# A minibinder for the phage PhiH1 repressor protein

Target, the phage PhiH1 repressor protein: MKPADTYILEFMAQTQAKLKPASIALNVPYSPNWVGQRCRELAKRGLLEHDSENGAYTITENGISVAEREIDAGELEDDGDEE

Starting binder: MSEEEFRKLLKENEEEFLKAARKGDEKTLDKLHKIFIKSMPPKLRKEVVKFLKERSKDEPSGQKFAKAIENGEEEYDEDMSNYFAGLYIRLLRQ

Predicted structure:
Amino acid sequence: MKPADTYILEFMAQTQAKLKPASIALNVPYSPNWVGQRCRELAKRGLLEHDSENGAYTITENGISVAEREIDAGELEDDGDEE
Amino acid sequence: MSEEEFRKLLKENEEEFLKAARKGDEKTLDKLHKIFIKSMPPKLRKEVVKFLKERSKDEPSGQKFAKAIENGEEEYDEDMSNYFAGLYIRLLRQ
Repeated sequence: MKPADTYILEFMAQTQAKLKPASIALNVPYSPNWVGQRCRELAKRGLLEHDSENGAYTITENGISVAEREIDAGELEDDGDEE
Repeated sequence: MSEEEFRKLLKENEEEFLKAARKGDEKTLDKLHKIFIKSMPPKLRKEVVKFLKERSKDEPSGQKFAKAIENGEEEYDEDMSNYFAGLYIRLLRQ
């Protein structure tokens, strides 16, 4: 899982909108090309659903669950590990 | 129109916009774009154009969308439609 995936899933879980990668990229700190690549990978993992007719993505139930876990982990683990 | 009045307009149409965005209802999204592009205050329009040009550096479709916003263009092609919903979602979230 790449850093961009967390941003994408959190944004998509909050909006639950059907969006093309270029639109998603306006709402996360990554380029449209990188967002597009990550969206394809997230769809392969079943975290997003791809509508091949228009190139848009929606979040799945599994994607929402992962986003909720990422949000919860971020809130709890701010002052990180010692190694 | 003032930025405060424009953001009230966005809020008043938020439910319709998000419902359309969830369904991929492009007819409704196009209608709302025409309303929002006409009403966008000059200062906000300039800030949006600057943002779009920075985020789409070296991407012709994003630069085209930035020009469409700058010129208040109501009609646009598929390349520009790729950015439409994302822009207005961003404005609603600010």

All structures and outcomes described here are computed predictions, and no binding has been measured.

## Helix 5 and the helix 1 edge

The first trial, R90P, replaces an arginine in binder helix 5 that hydrogen-bonds to the backbone of target Leu26. Computed binding goes down. Pro90 rests against target Asn27, and binder Lys-free helix 3 reaches the backbone of target Tyr30 through Arg55, but binder Arg93 leaves target Phe11. Proline lacks an amide hydrogen and probably disturbs the helix. The starting binder remains the parent sequence, the best design so far, on which each trial is built.

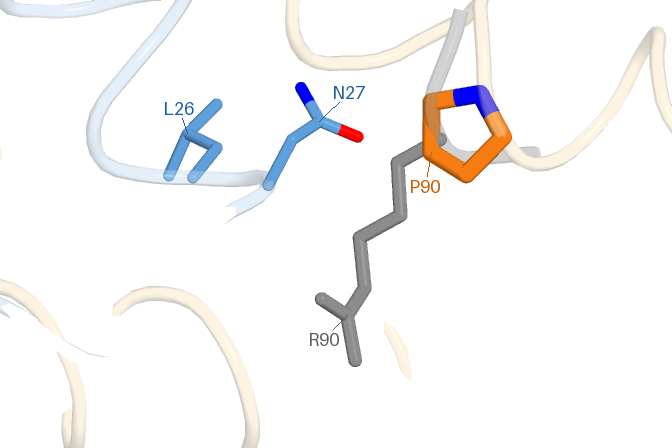
R90P beside target Leu26 and Asn27, with the old side chain gray, the new one orange and target residues blue. Dashes in these pictures mark polar contacts in a single prediction; only those that persist from model to model count as bonds in the text.

Earlier in that helix, E78M replaces a glutamate that only grazes target Lys20. Predicted binding is essentially unchanged, and the parent sequence stays. Methionine finds no lasting contact, suggesting that the charge contributes little.

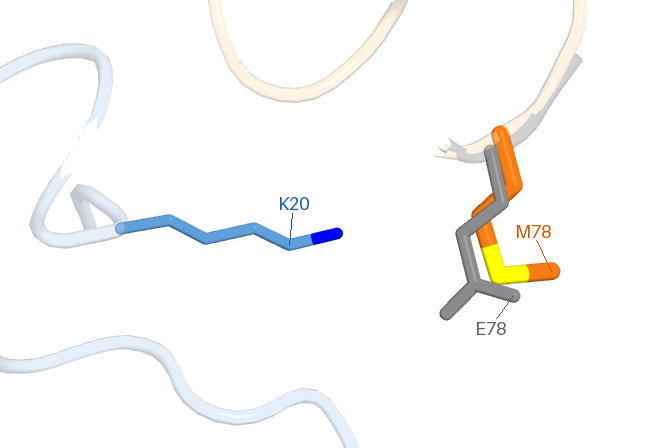
E78M near target Lys20.

The next trial pairs E4K and R22A in helix 1. Binder Glu4 has no stable target contact, while Arg22 hydrogen-bonds to the backbone of target Thr15. The modelled interface improves, and both replacements enter the parent sequence. Lys4 stays out of contact, Ala22 brushes target Gln16, Ala17 and Lys18, and binder Ser81 gains a hydrogen bond to target Lys20. Removing a positive charge near target Lys18 may help, but neither replacement is tested alone.

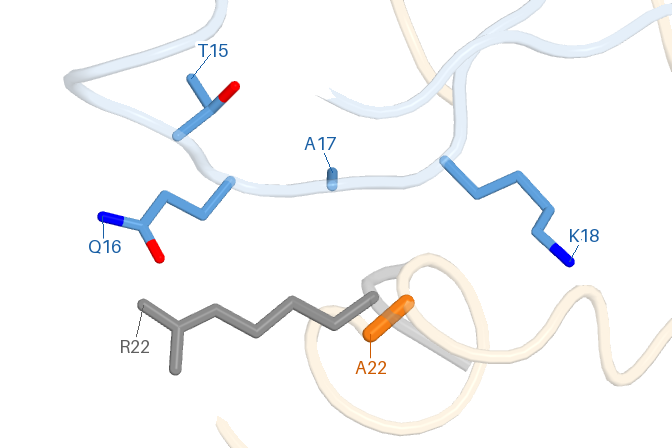
R22A beside target Thr15, Gln16, Ala17 and Lys18.

## Target Leu26 and the Lys18–Lys20 loop

F51V, R55Y and N82K come together. Binder Phe51 lies against target Leu26, Arg55 hydrogen-bonds to the backbone of target Ala25 and Val28, and Asn82 contacts target Lys20 and Ser23. The design ranks far worse. The pose shifts: Val51 scarcely reaches Leu26, Tyr55 leans on Ala25 and Leu26 without arginine's hydrogen bonds, and Lys82 stays against Lys20 but loses the backbone-to-backbone bond with Ser23. Thinner packing, lost bonds and adjacent positive charges could all contribute.

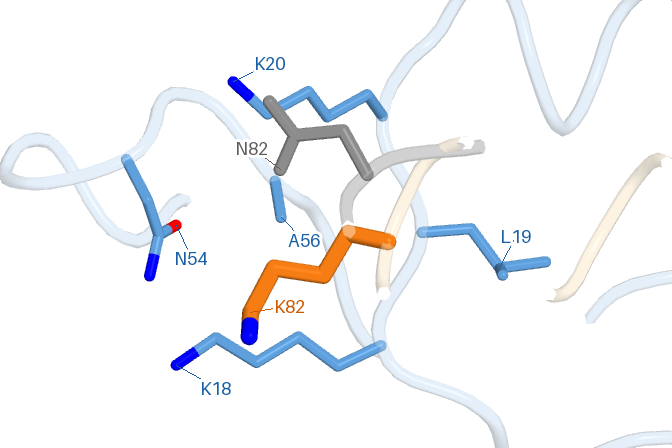
N82K among target Lys18, Leu19, Lys20, Asn54 and Ala56, with the old binder superimposed on the new pose.

G24V and S81N replace a loop glycine that skims target Lys18 and the serine bonded to target Lys20. The pair is computed to be unfavorable. Val24 now presses against Lys18, while Asn81 loses steady touch with the target. The cost may be the missing hydrogen bond, or strain from valine in a loop suited to glycine.

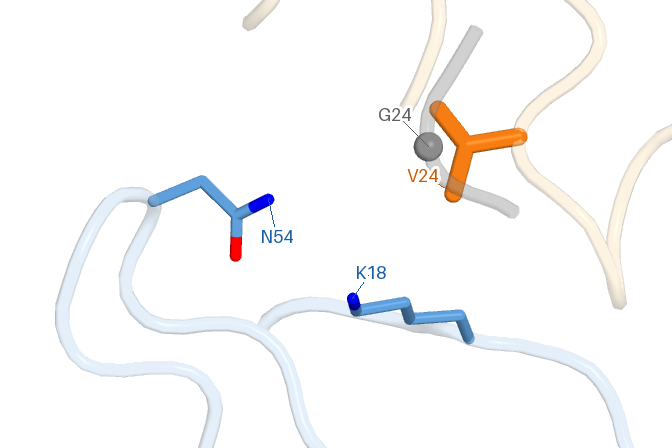
G24V near target Lys18 and Asn54.

The trial combining F51M, G86S and R90H alters binder Phe51 and Arg90, both partners of target Leu26, and Gly86, whose backbone hydrogen-bonds to target Ser23 and Asn27. Computed binding goes down sharply. The binder cannot be placed reliably, so its contacts cannot be interpreted. One possibility is that serine crowds a spot where glycine lets helix 5 approach closely.

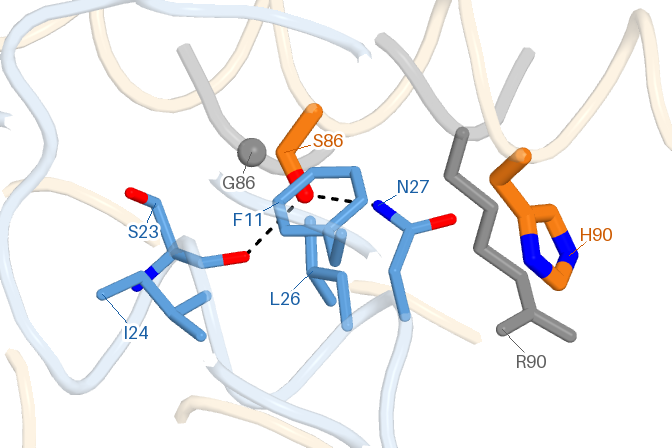
G86S and R90H with target Phe11, Ser23, Ile24, Leu26 and Asn27.

## Helix 3 and the target backbone

R55K keeps the positive charge of the binder residue that bonds to the backbone of target Ala25 and Val28. This is a better predicted binder, and it becomes the parent sequence. Lys55 retains those bonds, adds one to the backbone of target Tyr30, and lies against Ala25 and Leu26. Its compact ammonium group probably fits this cluster of carbonyls better than arginine's broad, flat guanidinium.

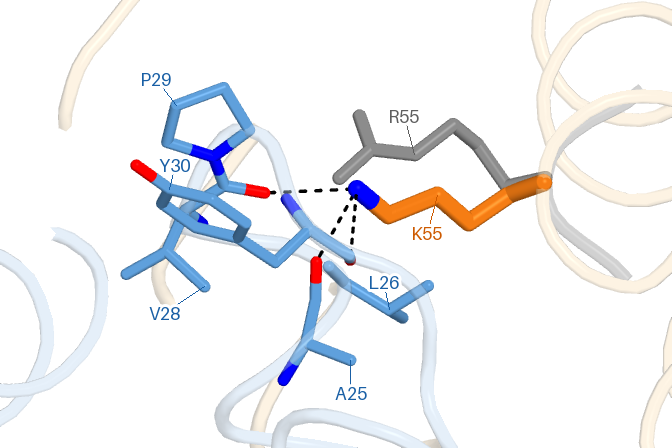
R55K beside target Ala25, Leu26, Val28, Pro29 and Tyr30.

K55N and E78Y then replace that lysine and the glutamate at the fringe of target Lys20. The modelled interface deteriorates greatly. Asn55 touches target Leu26 but makes none of the backbone bonds, and Tyr78 only brushes target Lys20 and Asn54. Asparagine is probably too short to reach the carbonyls, though tyrosine may share the blame.

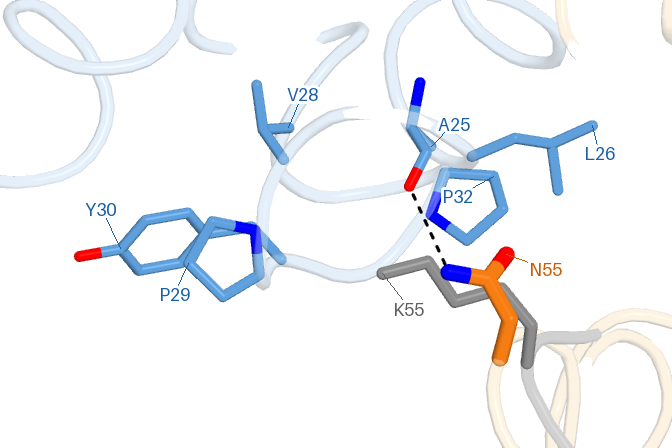
K55N with target Ala25, Leu26, Val28, Pro29, Tyr30 and Pro32.

Next door, S56L replaces a serine with no persistent target contact. It ranks worse. Leu56 reaches target Leu26, but binder Ser81 loses its bond to target Lys20, and binder Asn82 and Tyr83 lose backbone bonds to target Ser23. In this background, extra packing by helix 3 seems to come at the expense of helix 5.

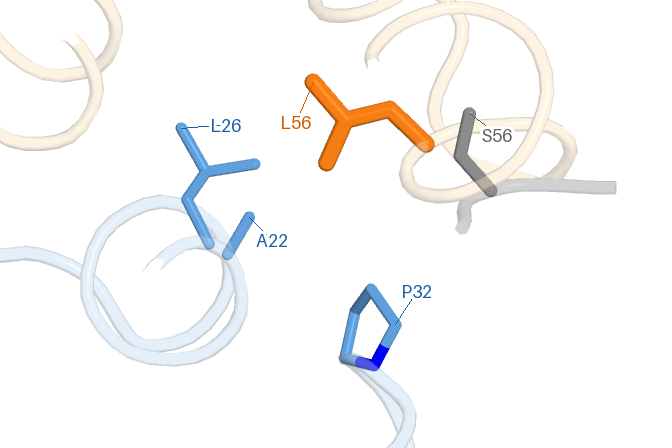
S56L near target Ala22, Leu26 and Pro32.

## Helix 5 along target Lys20 to Asn27

Q63I, Y83L and R90Y are tried together. Binder Gln63 has no regular target partner, Tyr83 contacts target Ala22, Ser23 and Leu26, and Arg90 hydrogen-bonds to target Leu26 and Asn27. Computed binding holds about level, so none is kept. Ile63 remains uninvolved, Leu83 covers the same residues as tyrosine, and Tyr90 keeps only the backbone bond to Asn27. Target Lys20 trades hydrogen bonds with binder Ser81 and Asn82 for a salt bridge with binder Asp79, so gains and losses may cancel.

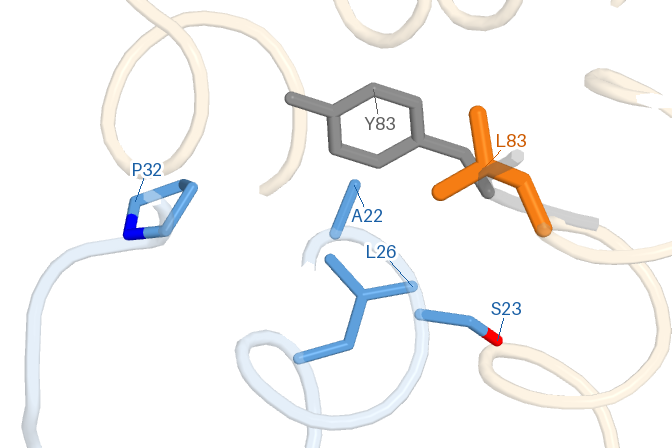
Y83L beside target Ala22, Ser23, Leu26 and Pro32.

E78S revisits the glutamate that lightly touches target Lys20. The result is a poorer predicted binder. Ser78 has no lasting target contact, but neither does the tolerated methionine, so contacts do not explain the difference. Serine's weaker preference for helices might.

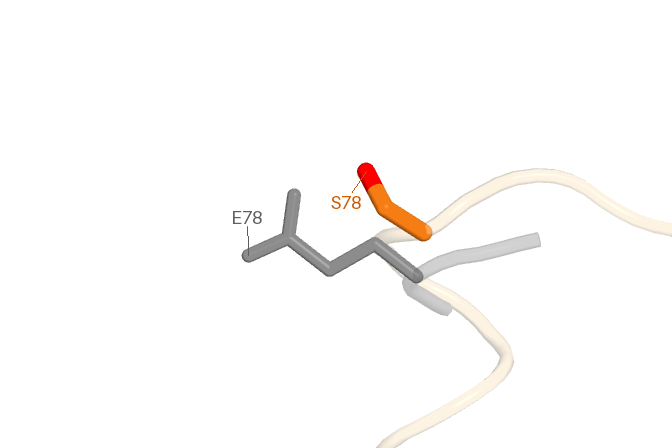
E78S, with no target residue near enough to draw.

In the trial of A22V, N82D and Y83W, binder Ala22 starts at the edge of the target's Gln16–Lys18 stretch, Asn82 bonds to target Lys20 and Ser23, and Tyr83 sits on target Ala22 and Leu26. The combination is computed to be strongly unfavorable. Asp82 forms a salt bridge with Lys20 and Trp83 extends to target Pro32, but Val22 loses contact. The backbone bonds from binder Ala21 to target Lys18 and from binder Gly86 to target Ser23 also disappear, suggesting that added bulk spoils the close fit.

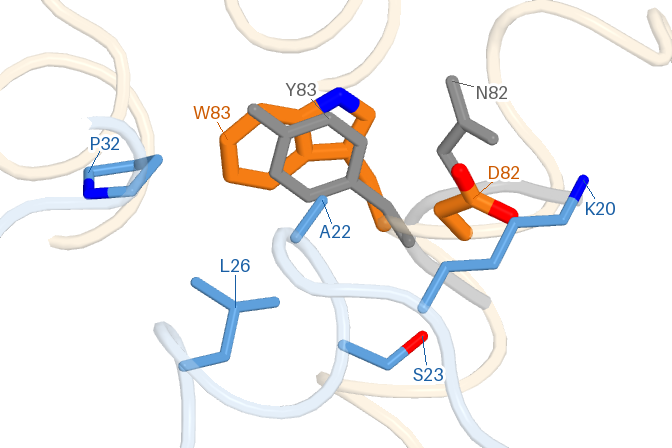
N82D and Y83W with target Lys20, Ala22, Ser23, Leu26 and Pro32.

H33A, in helix 2, is next combined with S56L and R90Y. Binder His33 and Ser56 have no steady hold on the target, while Arg90 bonds to target Leu26 and Asn27. Computed binding goes up, and all three join the parent sequence. Ala33 stays out of contact, Leu56 meets Leu26, and Tyr90 retains the backbone bond to Asn27. Binder Asn82 rearranges to contact target Leu19 and bond to the backbone of Lys18 and Lys20, while some earlier bonds to Lys20 and Ser23 go. Since S56L alone ranks worse, its effect may depend on its companions, and no single replacement can take the credit.

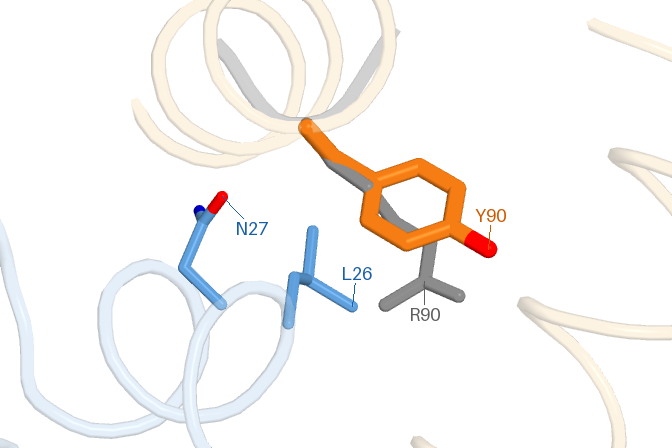
R90Y beside target Leu26 and Asn27.

## Packing at helices 1 and 3

L18V and A21Y replace a leucine that grazes target Thr15 and an alanine bonded backbone to backbone with target Lys18. This is a much poorer predicted binder. Val18 loses contact, while Tyr21 lies against target Lys18 and Leu19 and bonds to the Lys18 backbone. Binder Gly86 loses its bond to target Ser23, and binder Ile89 leaves target Thr15 and Asn27. The ring may displace helix 5, or the shorter valine may weaken the binder's own packing.

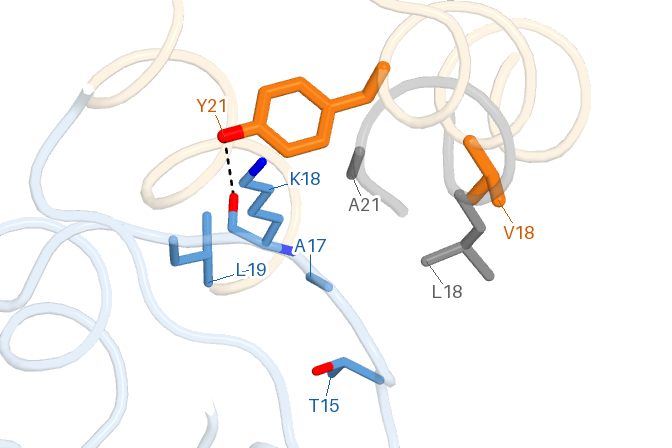
A21Y and L18V near target Thr15, Ala17, Lys18 and Leu19.

A21V changes only that alanine paired with target Lys18. It ranks about the same and is not carried forward. Val21 preserves the backbone bond and adds contact with target Ala17, so a modest side chain apparently fits without much benefit.

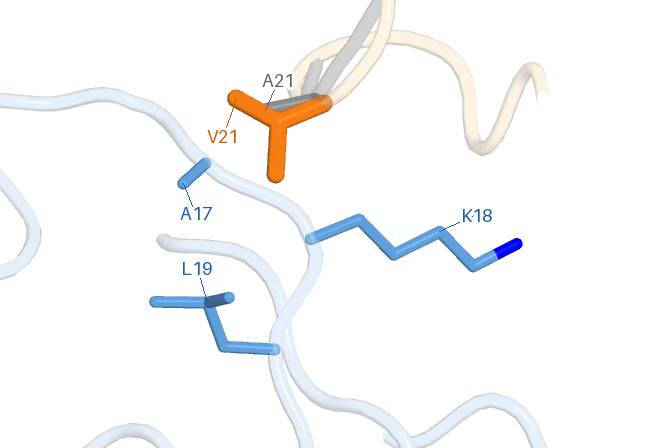
A21V beside target Ala17, Lys18 and Leu19.

L52Y and L56A replace binder leucines that both rest on target Leu26. Computed binding goes down steeply. Tyr52 still meets Leu26, but Ala56 merely skims target Pro32. Helix 5 gains some polar contacts while losing the bonds from Gly86 to target Ser23 and from Arg93 to target Asn27. A large ring and a methyl group probably enclose Leu26 less well than the leucines do.

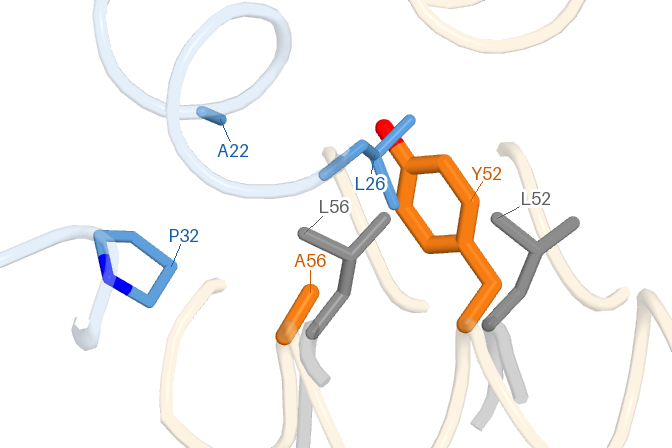
L56A and L52Y with target Ala22, Leu26 and Pro32.

## The whole interface

The best design carries E4K, R22A, H33A, R55K, S56L and R90Y. It ranks far better than the start, and its interface is predicted with confidence.

Final binder: MSEKEFRKLLKENEEEFLKAAAKGDEKTLDKLAKIFIKSMPPKLRKEVVKFLKEKLKDEPSGQKFAKAIENGEEEYDEDMSNYFAGLYIYLLRQ

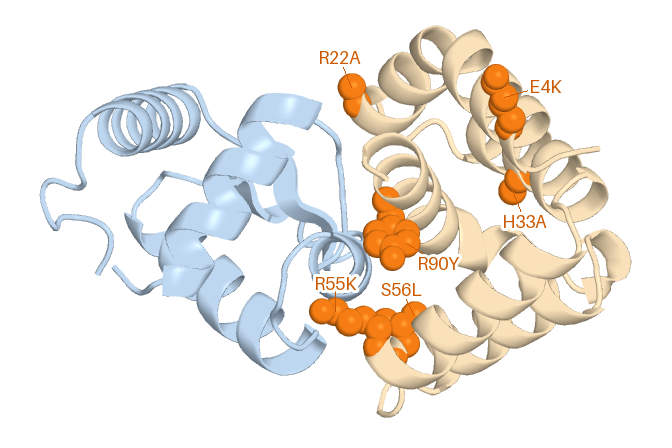
The final complex, with the target pale blue, the binder pale orange and side chains that differ from the start as orange spheres.

The predictions favor a hydrophobic cradle for target Leu26, here binder Phe51, Leu52 and Leu56, although the last is favored only in combination. Beside it, they prefer lysine at binder position 55 to bond to the backbone of target Ala25, Val28 and Tyr30, the only gain traced to a single replacement.

They also favor a closely seated helix 5, with Asn82 bonding to the target's Lys18–Lys20 loop, tyrosine or perhaps leucine at 83 on target Ala22, glycine at 86 against target Ser23 and Asn27, and Ile89 and Arg93 over target Phe11. In helix 1, alanine or valine at 21 maintains the backbone pairing with target Lys18.

They disfavor proline at binder position 90 and serine at 78. With less certainty, because these come in combinations, they also disfavor large rings at 21, 52 and 55, asparagine at 55, charge at 82 and tryptophan at 83. Added contacts tend not to raise predicted binding when they cost the backbone hydrogen bonds made by binder Lys55 or Gly86.